# Nanobody replacements against a Sphingomonadales attachment protein

The target, an attachment protein from Sphingomonadales: MKISDNTHVAVIDGERFVWLRNSGTEADPQLEAVDTPEMDGTNRSQGGQRHSITSGEPAGNDLDEAAHVAAVAEWLNHQAKTNKIENLIVVADKRSLGELRRHYHVELEQRLVGEIGKEMTNQSLGDITAAIAAA

The starting nanobody binder (both chains are numbered sequentially): QVQLQESGGGLVQAGGSLRLSCAGSGRTSEIAIVAWFRQAPGKEREFVSSIVLSRDTTVYRDSVKGRFTIARDNAANAVYLQMNSLKPEDTAVYYCAAFVPSPFAFYWGQGTQVTVSS

Structure prediction before any mutation:
């Protein structure tokens, strides 16, 4: 499938979430990692649990896989409701994708242009781009 | 700007029951998910249960499924964890956590001790 300019790509599994945007064109897509606001616990304490949804770090060590996927879905719903997503492609393993679909808000569904049932959170941005193009 | 207060911990004999409560203050209307975690001495913190507040969808770790129930208490603006058939292995500090999509944050309570004697 094609990746229009400014399309966001969510790459998700039961432990990780990678948040990407096409900063290039549809003809020449350039996926880049997008940071989200997060609680900064590094300067305050090592005792507080820090959960990074968008860094690609494993979040599942703190959460059950289904709870992790639900948190990602609720975050995506919020982005859609606040108009921070124009077009969305979701790339997730089939189990996580089934869980995500249980939580999609209608505003997110309206922005969803594609879903790919592949586990790709540990793949390069180039490989993710190629997998979307071939789908 | 979310503050969480756990209550209901204590000492109980094996086979007994306790109810933990997680009460929120501040911007509680923005909480999307409430979860319970626990940490036993010398062990890593582990997930126990969660509830998605918009849909009342619940998740449980396998070792507590059928014994623990997470639910909302709308009258108290709180989430509780009903713990039945308690085992010594359930002994831990129990933490409540709340996920807020904006500003994209997890908030943690201070914990409440649960001790299950044999």
């Amino acid at each position: 499938m094609k990746i229009s300019d400014n399309t966001h790509v969510a790459v998700i599994d039961g432990e990780r979430f990678v948040w990407l945007r096409n900063s290039g064109t549809e003809a020449d897509p350039q996926l880049e990692a997008v940071d989200t606001p997060e609680m900064d616990g590094t300067n305050r304490s090592q005792g507080g649990q820090r959960h990074s949804i968008t860094s690609g770090e494993p979040a599942g060590n703190d959460l059950d896989e289904a709870a992790h996927v639900a948190a990602v879905a609720e975050w995506l719903n919020h982005q859609a409701k606040t108009n921070k997503i124009e077009n969305l492609i979701v790339v997730a393993d089939k189990r996580s994708l089934g869980e995500l679909r249980r939580h999609y808000h209608v505003e997110l569904e309206q922005r969803l242009v594609g879903e790919i049932g592949k586990e790709m959170t540990n793949q390069s941005l180039g490989d993710i781009t190629a997998a979307i193009a071939a789908a | 700007q979310v503050q969480l207060q756990e209550s209901g911990g204590g000492l109980v004999q094996a086979g007994g029951s306790l109810r933990l409560s997680c009460a929120g203050s501040g911007r509680t209307s923005e909480i999307a998910i409430v979860a319970w975690f626990r940490q036993a001495p010398g062990k890593e913190r582990e997930f126990v249960s969660s509830i998605v507040l918009s849909r009342d969808t619940t998740v449980y770790r396998d070792s507590v499924k059928g014994r623990f129930t997470i639910a909302r208490d709308n009258a108290a603006n709180a989430v509780y964890l009903q713990m039945n058939s308690l085992k010594p292995e359930d002994t831990a500090v129990y933490y409540c956590a709340a996920f807020v999509p904006s500003p994209f944050a997890f908030y943690w309570g201070q914990g409440t001790q649960v001790t299950v004697s044999s």

All structures and outcomes here are computed, and none has been confirmed by experiment.

## CDR2 and CDR3

Q: Binder Thr57 in CDR2 grazes target Arg102, and Phe106 in CDR3 packs against target His51 and Leu63. What does Thr57Asp+Phe106Lys do?

A: Predicted binding is far weaker, and the starting sequence remains the working design. No reliable pose emerges. Trading a packed ring for a charge may be costly, but the two replacements cannot be separated.

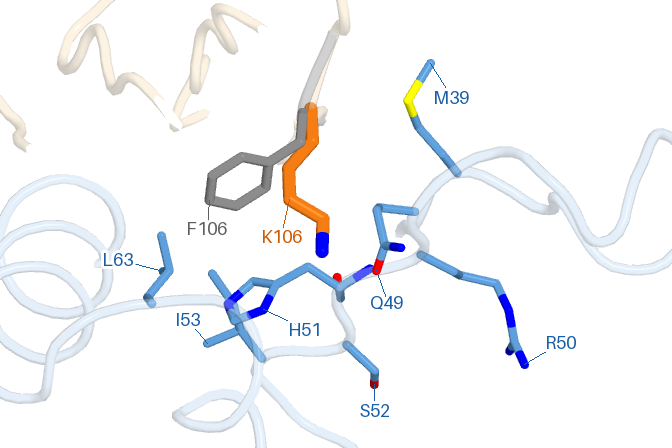
Phe106Lys overlaid on the earlier pose near target His51 and Leu63, with the old side chain gray, the new one orange and target residues blue. The close-ups each come from a single predicted structure, whose polar contacts are dashed; the text counts only contacts that most of the models share.

Q: Alongside those two positions, binder Ala105 rests on target Met39. How does Thr57Tyr+Ala105Leu+Phe106Trp fare?

A: Computed binding goes up sharply, making this mutant the working design. In a shifted pose, Tyr57 hydrogen-bonds to target Glu99 and Arg102 and packs against Arg102 and His103. Trp106 lies on the target's helical Ala67 and Ala71, while Leu105 only brushes His51. Small alanines plausibly leave room for a broad ring, though the gain belongs to the trio.

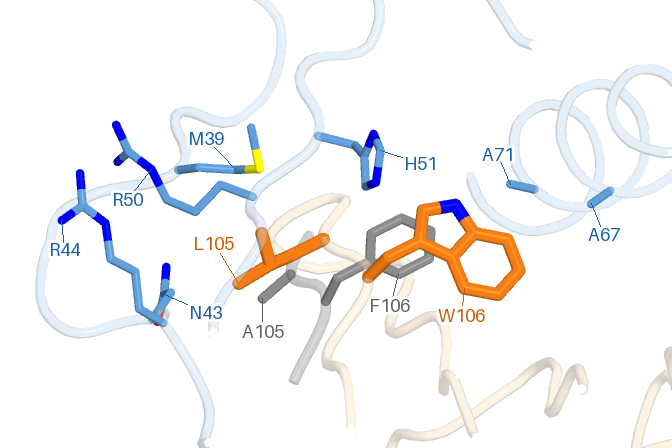
Phe106Trp and Ala105Leu with target His51, Ala67 and Ala71.

Q: Binder Tyr107 in CDR3 has no steady target contact. Does Tyr107Phe matter?

A: Predicted binding is essentially unchanged, and Tyr107 stays. The pose shifts and Phe107 skims target Ser45, suggesting the hydroxyl contributes little.

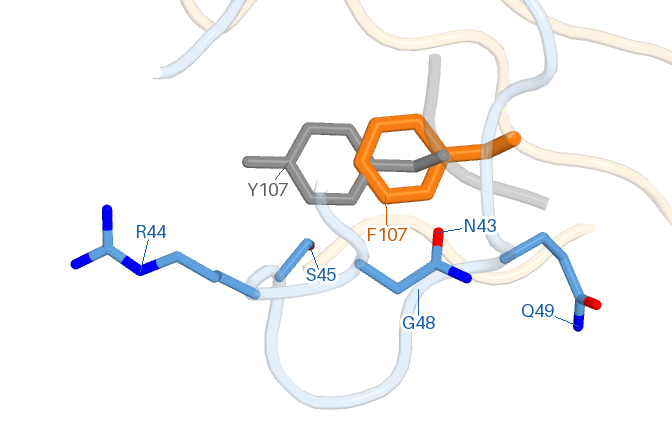
Tyr107Phe beside target Arg44 and Ser45.

## Around target Glu74

Q: Binder Ala32 in CDR1 packs against target Glu74, and Val52 in CDR2 lightly touches Glu74 and His103. What follows from Ala32Pro+Val52Phe?

A: The pair is predicted to be harmful and is dropped. Pro32 keeps the Glu74 contact, and Phe52 packs against target Ala70 and His103. These contacts do not explain the loss.

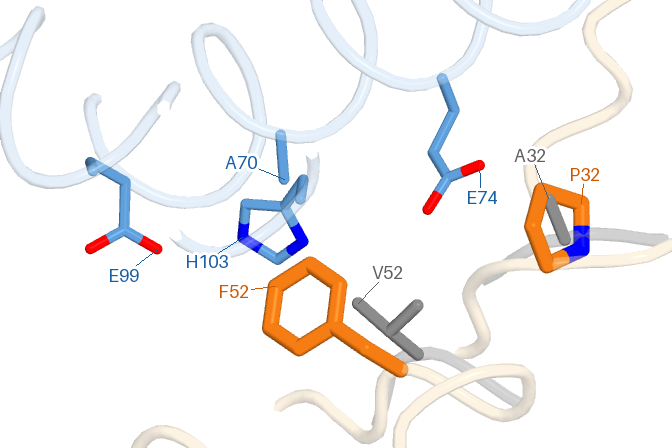
Val52Phe and Ala32Pro with target Ala70, Glu74 and His103.

Q: Binder Arg55 in CDR2 forms a salt bridge with target Glu74, hydrogen-bonds to the Arg102 backbone and packs against His103. What about Arg55Glu?

A: Predicted binding is reduced, so Arg55 stays. Glu55 sits close to target Glu74, probably turning attraction into repulsion.

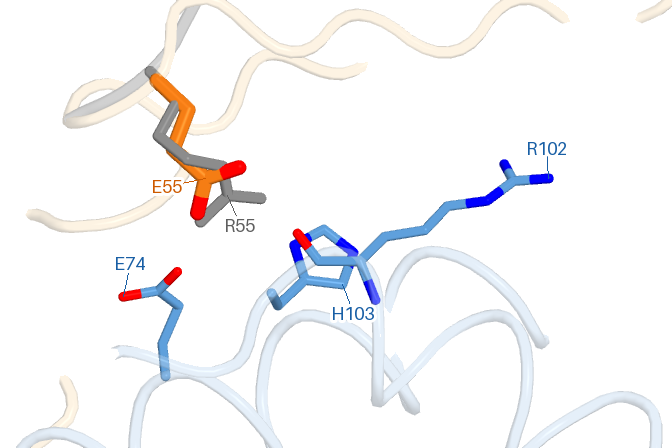
Arg55Glu near target Glu74, Arg102 and His103.

## Around target Trp75

Q: Binder Phe104 in CDR3 packs against target Ile53, Val72 and Trp75. How does Phe104Ile compare?

A: It is predicted to destabilize the complex and is set aside. The pose shifts, with Ile104 against target Pro37, Met39 and Trp75. Its short, branched shape may suit this hydrophobic patch less well here.

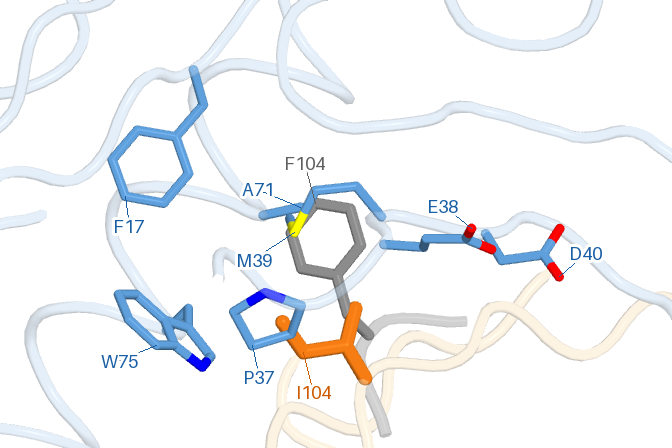
Phe104Ile with target Pro37, Met39 and Trp75.

Q: From the same binder Phe104, what does Phe104Met do?

A: Predicted binding is stronger, and Met104 joins the working design. The pose again moves, and Met104 packs against target Trp75 and the strand residue Phe17. A flexible, unbranched chain may settle against these rings more easily.

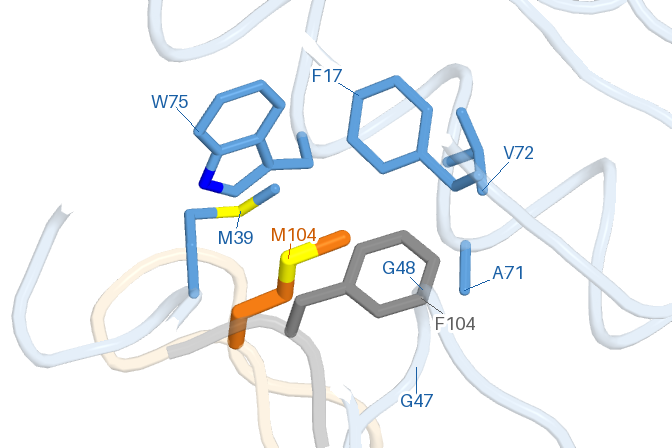
Phe104Met with target Phe17 and Trp75.

## The edges of the interface

Q: Binder Arg55 now contacts target His103 and the Arg102 backbone, without its salt bridge. Binder Pro103 in CDR3 rests on target Glu38. What comes of Arg55Thr+Pro103Arg?

A: The pair is predicted to be helpful and is carried forward. Neither new residue holds a steady target contact. However, binder Phe99 and Pro101 gain packing on target Glu74, while Pro101 leaves Trp75. The benefit may be indirect, through CDR3's conformation.

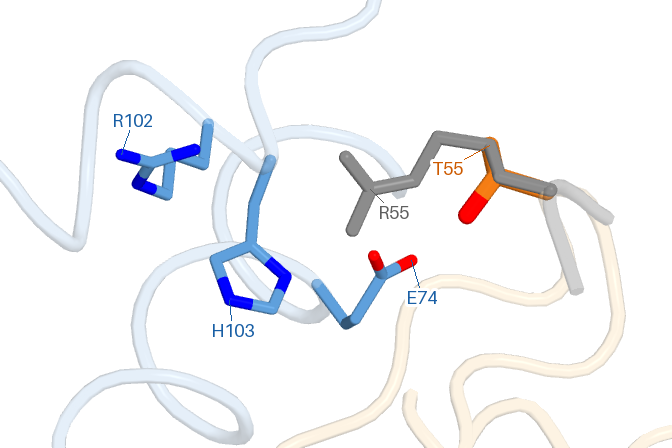
Arg55Thr near target Glu74, Arg102 and His103.

## The target's helices

Q: Binder Ile33 in CDR1 packs against target Ala70, Ala71 and Glu74. In CDR3, Phe99 covers target Met39, Ala71, Glu74 and Trp75, and Pro101 meets Glu74 and His78. What does Ile33Asp+Phe99Trp+Pro101His do?

A: Computed binding goes down steeply, and the mutant is discarded. Its pose is too uncertain to read. An acid near target Glu74 and extra bulk in a packed region are both plausible causes.

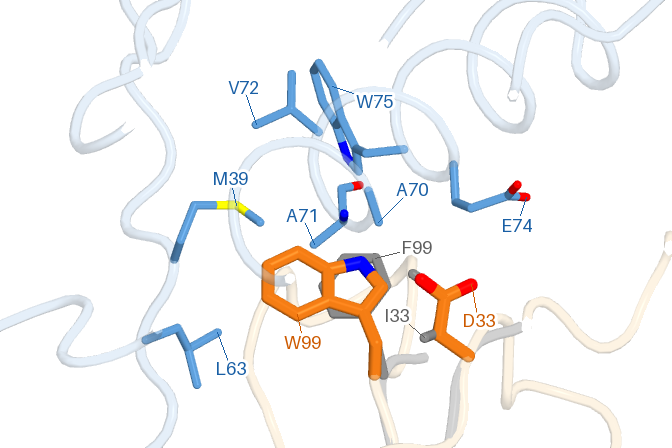
Phe99Trp and Ile33Asp overlaid on the earlier pose near target Ala71, Glu74 and Trp75.

Q: Binder Tyr57 hydrogen-bonds to target Glu99 and packs against Glu99, Arg102 and His103. What happens with Tyr57Thr?

A: Predicted binding is weaker, so Tyr57 remains. Thr57 merely grazes target Arg102. This single reversion shows that tyrosine contributes in its own right, probably by combining reach, a flat ring and a hydroxyl.

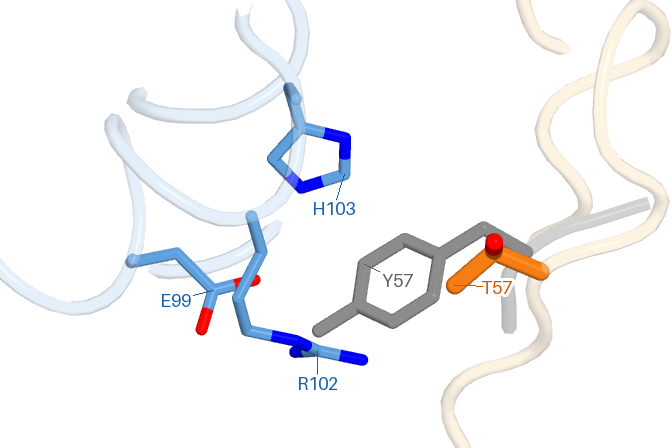
Tyr57Thr with target Glu99, Arg102 and His103.

Q: Binder Phe99 spans target Met39, Ala71, Glu74 and Trp75, while Trp106 covers Ala67 and Ala71. How does Phe99Tyr+Trp106Leu fare?

A: The pair is predicted to destabilize the complex severely and is not kept. In a shifted pose, Tyr99 hydrogen-bonds to the backbone of target Ala71 but packs only on that residue. Leu106 moves to target His51. One hydrogen bond apparently cannot repay so much lost helix packing.

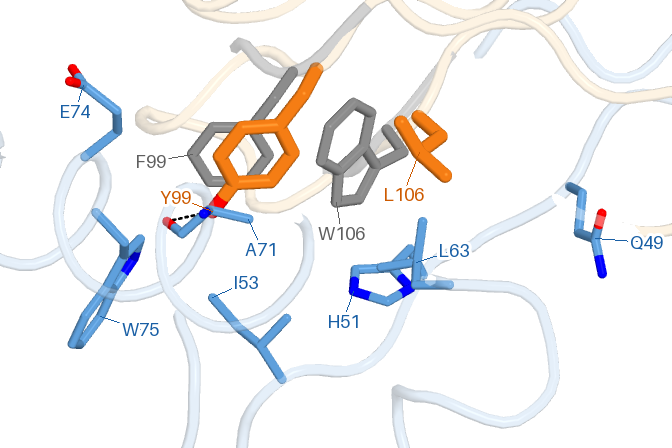
Phe99Tyr and Trp106Leu with target His51, Ala71 and Trp75.

## Along CDR3 and its neighbors

Q: Binder Met104 packs against target Phe17, Met39 and Trp75, and Leu105 brushes Asp40. What is the effect of Met104Ile+Leu105Gln?

A: The pair is predicted to be harmless but no better, so the working design stands. The pose shifts, Ile104 meets target Pro37, Met39 and Trp75, and Gln105 packs against Arg44. That added contact might offset a poorer fit at 104, though the surrounding sequence has also changed since isoleucine was first tried.

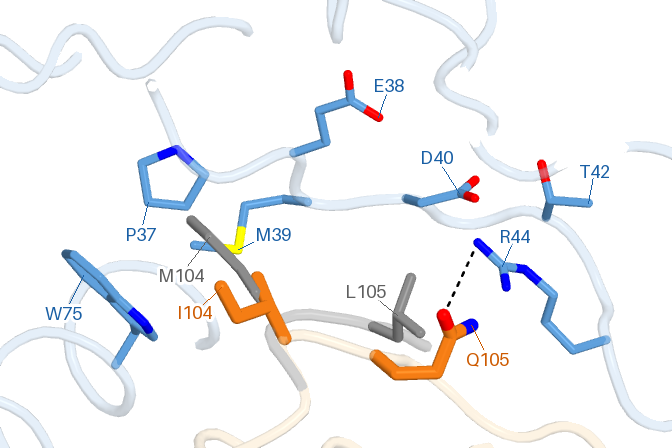
Met104Ile and Leu105Gln with target Met39, Arg44 and Trp75.

Q: Binder Tyr57 engages target Glu99, Arg102 and His103, Phe99 lies by Met39 and Trp75, and Ser102 in CDR3 skims His78. What about Tyr57Arg+Phe99Arg+Ser102Gln?

A: Predicted binding is greatly reduced, and none of these is retained. There is no dependable pose. Exchanging two well-packed rings for positive charges probably disrupts the interface, though no single replacement can be blamed.

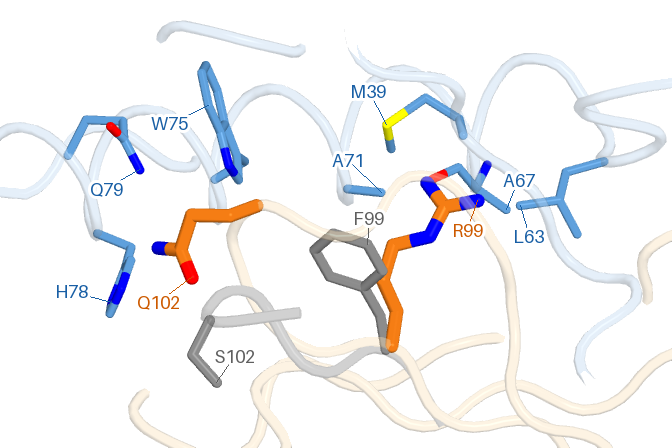
Phe99Arg and Ser102Gln overlaid on the earlier pose near target Met39, Trp75 and His78.

Q: Binder Thr55 has no steady contact, Met104 sits against target Phe17, Met39 and Trp75, and Leu105 grazes Asp40. What does Thr55Gly+Met104Phe+Leu105Ala do?

A: Computed binding goes down, leaving the working design in place. Gly55 and Ala105 make no lasting contact, while Phe104 packs against target Phe17, Thr36, Pro37, Thr54 and Trp75. The loss fits the earlier preference for methionine, but the contacts alone do not account for it.

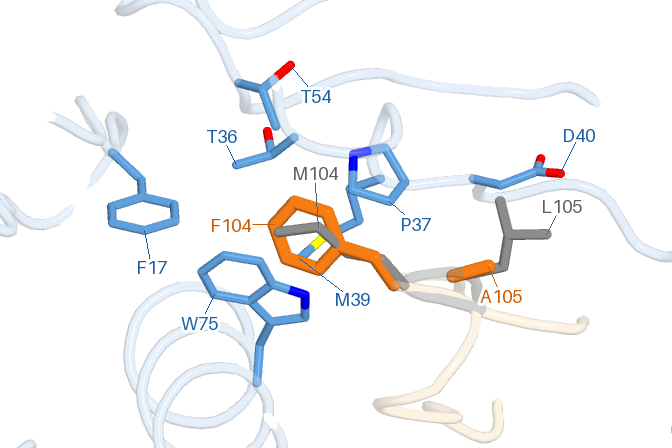
Met104Phe and Leu105Ala with target Phe17, Pro37 and Trp75.

Q: Binder Ile33 packs against target Ala70, Ala71 and Glu74. Val59 in CDR2 lightly touches target Ala66 and Glu99, and Ser102 skims His78. How does Ile33Phe+Val59Glu+Ser102Glu turn out?

A: The combination is predicted to be harmful and is left behind. Phe33 keeps the same partners and Glu102 packs against target His78, but Glu59 lies near target Glu99. Binder Phe47 also loses target Ala67. Charge repulsion is a plausible, unisolated cause.

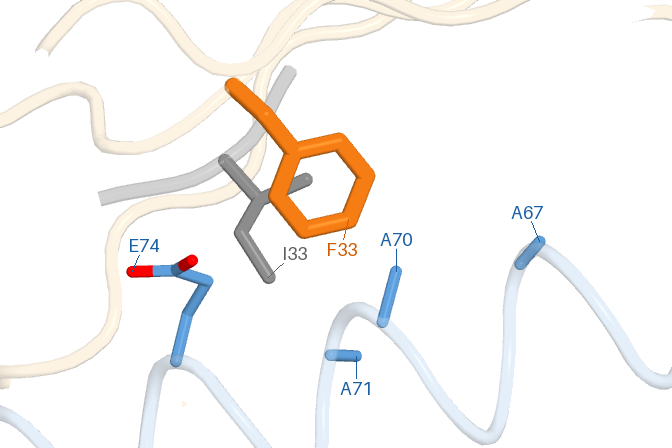
Ile33Phe with target Ala70, Ala71 and Glu74.

## What the target wants

The best design carries Arg55Thr+Thr57Tyr+Pro103Arg+Phe104Met+Ala105Leu+Phe106Trp. Its predicted binding is far stronger than at the start, with a confidently modelled interface.

Its sequence: QVQLQESGGGLVQAGGSLRLSCAGSGRTSEIAIVAWFRQAPGKEREFVSSIVLSTDYTVYRDSVKGRFTIARDNAANAVYLQMNSLKPEDTAVYYCAAFVPSRMLWYWGQGTQVTVSS

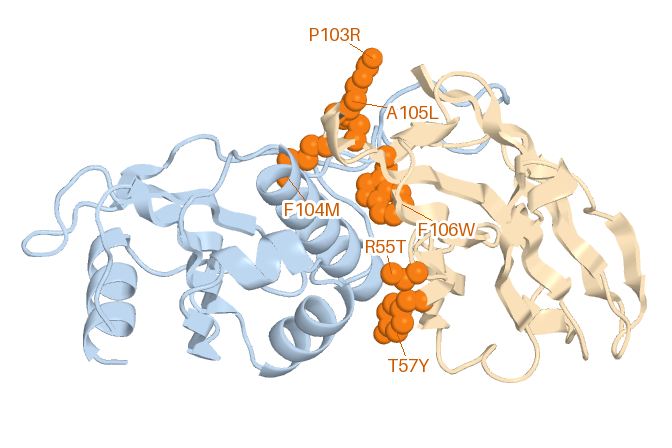
The whole final complex, with the target pale blue, the binder pale orange and side chains that differ from the start as orange spheres.

The predictions favor nonpolar packing along the target helix from Ala67 to His78, supplied by binder Ala32, Ile33, Phe47, Phe99, Pro101 and Trp106. Phenylalanine at 99 and tryptophan at 106 appear well suited, although both were changed only in combinations.

Single replacements give firmer support for two preferences: tyrosine at binder position 57, which packs and hydrogen-bonds around target Glu99, Arg102 and His103, and flexible methionine at 104, against target Phe17, Met39 and Trp75. Binder position 107 tolerates either tyrosine or phenylalanine.

The predictions argue against acidic side chains facing target Glu74 or Glu99, against putting charges at the binder's packed positions, and against giving up broad helix packing for a lone hydrogen bond.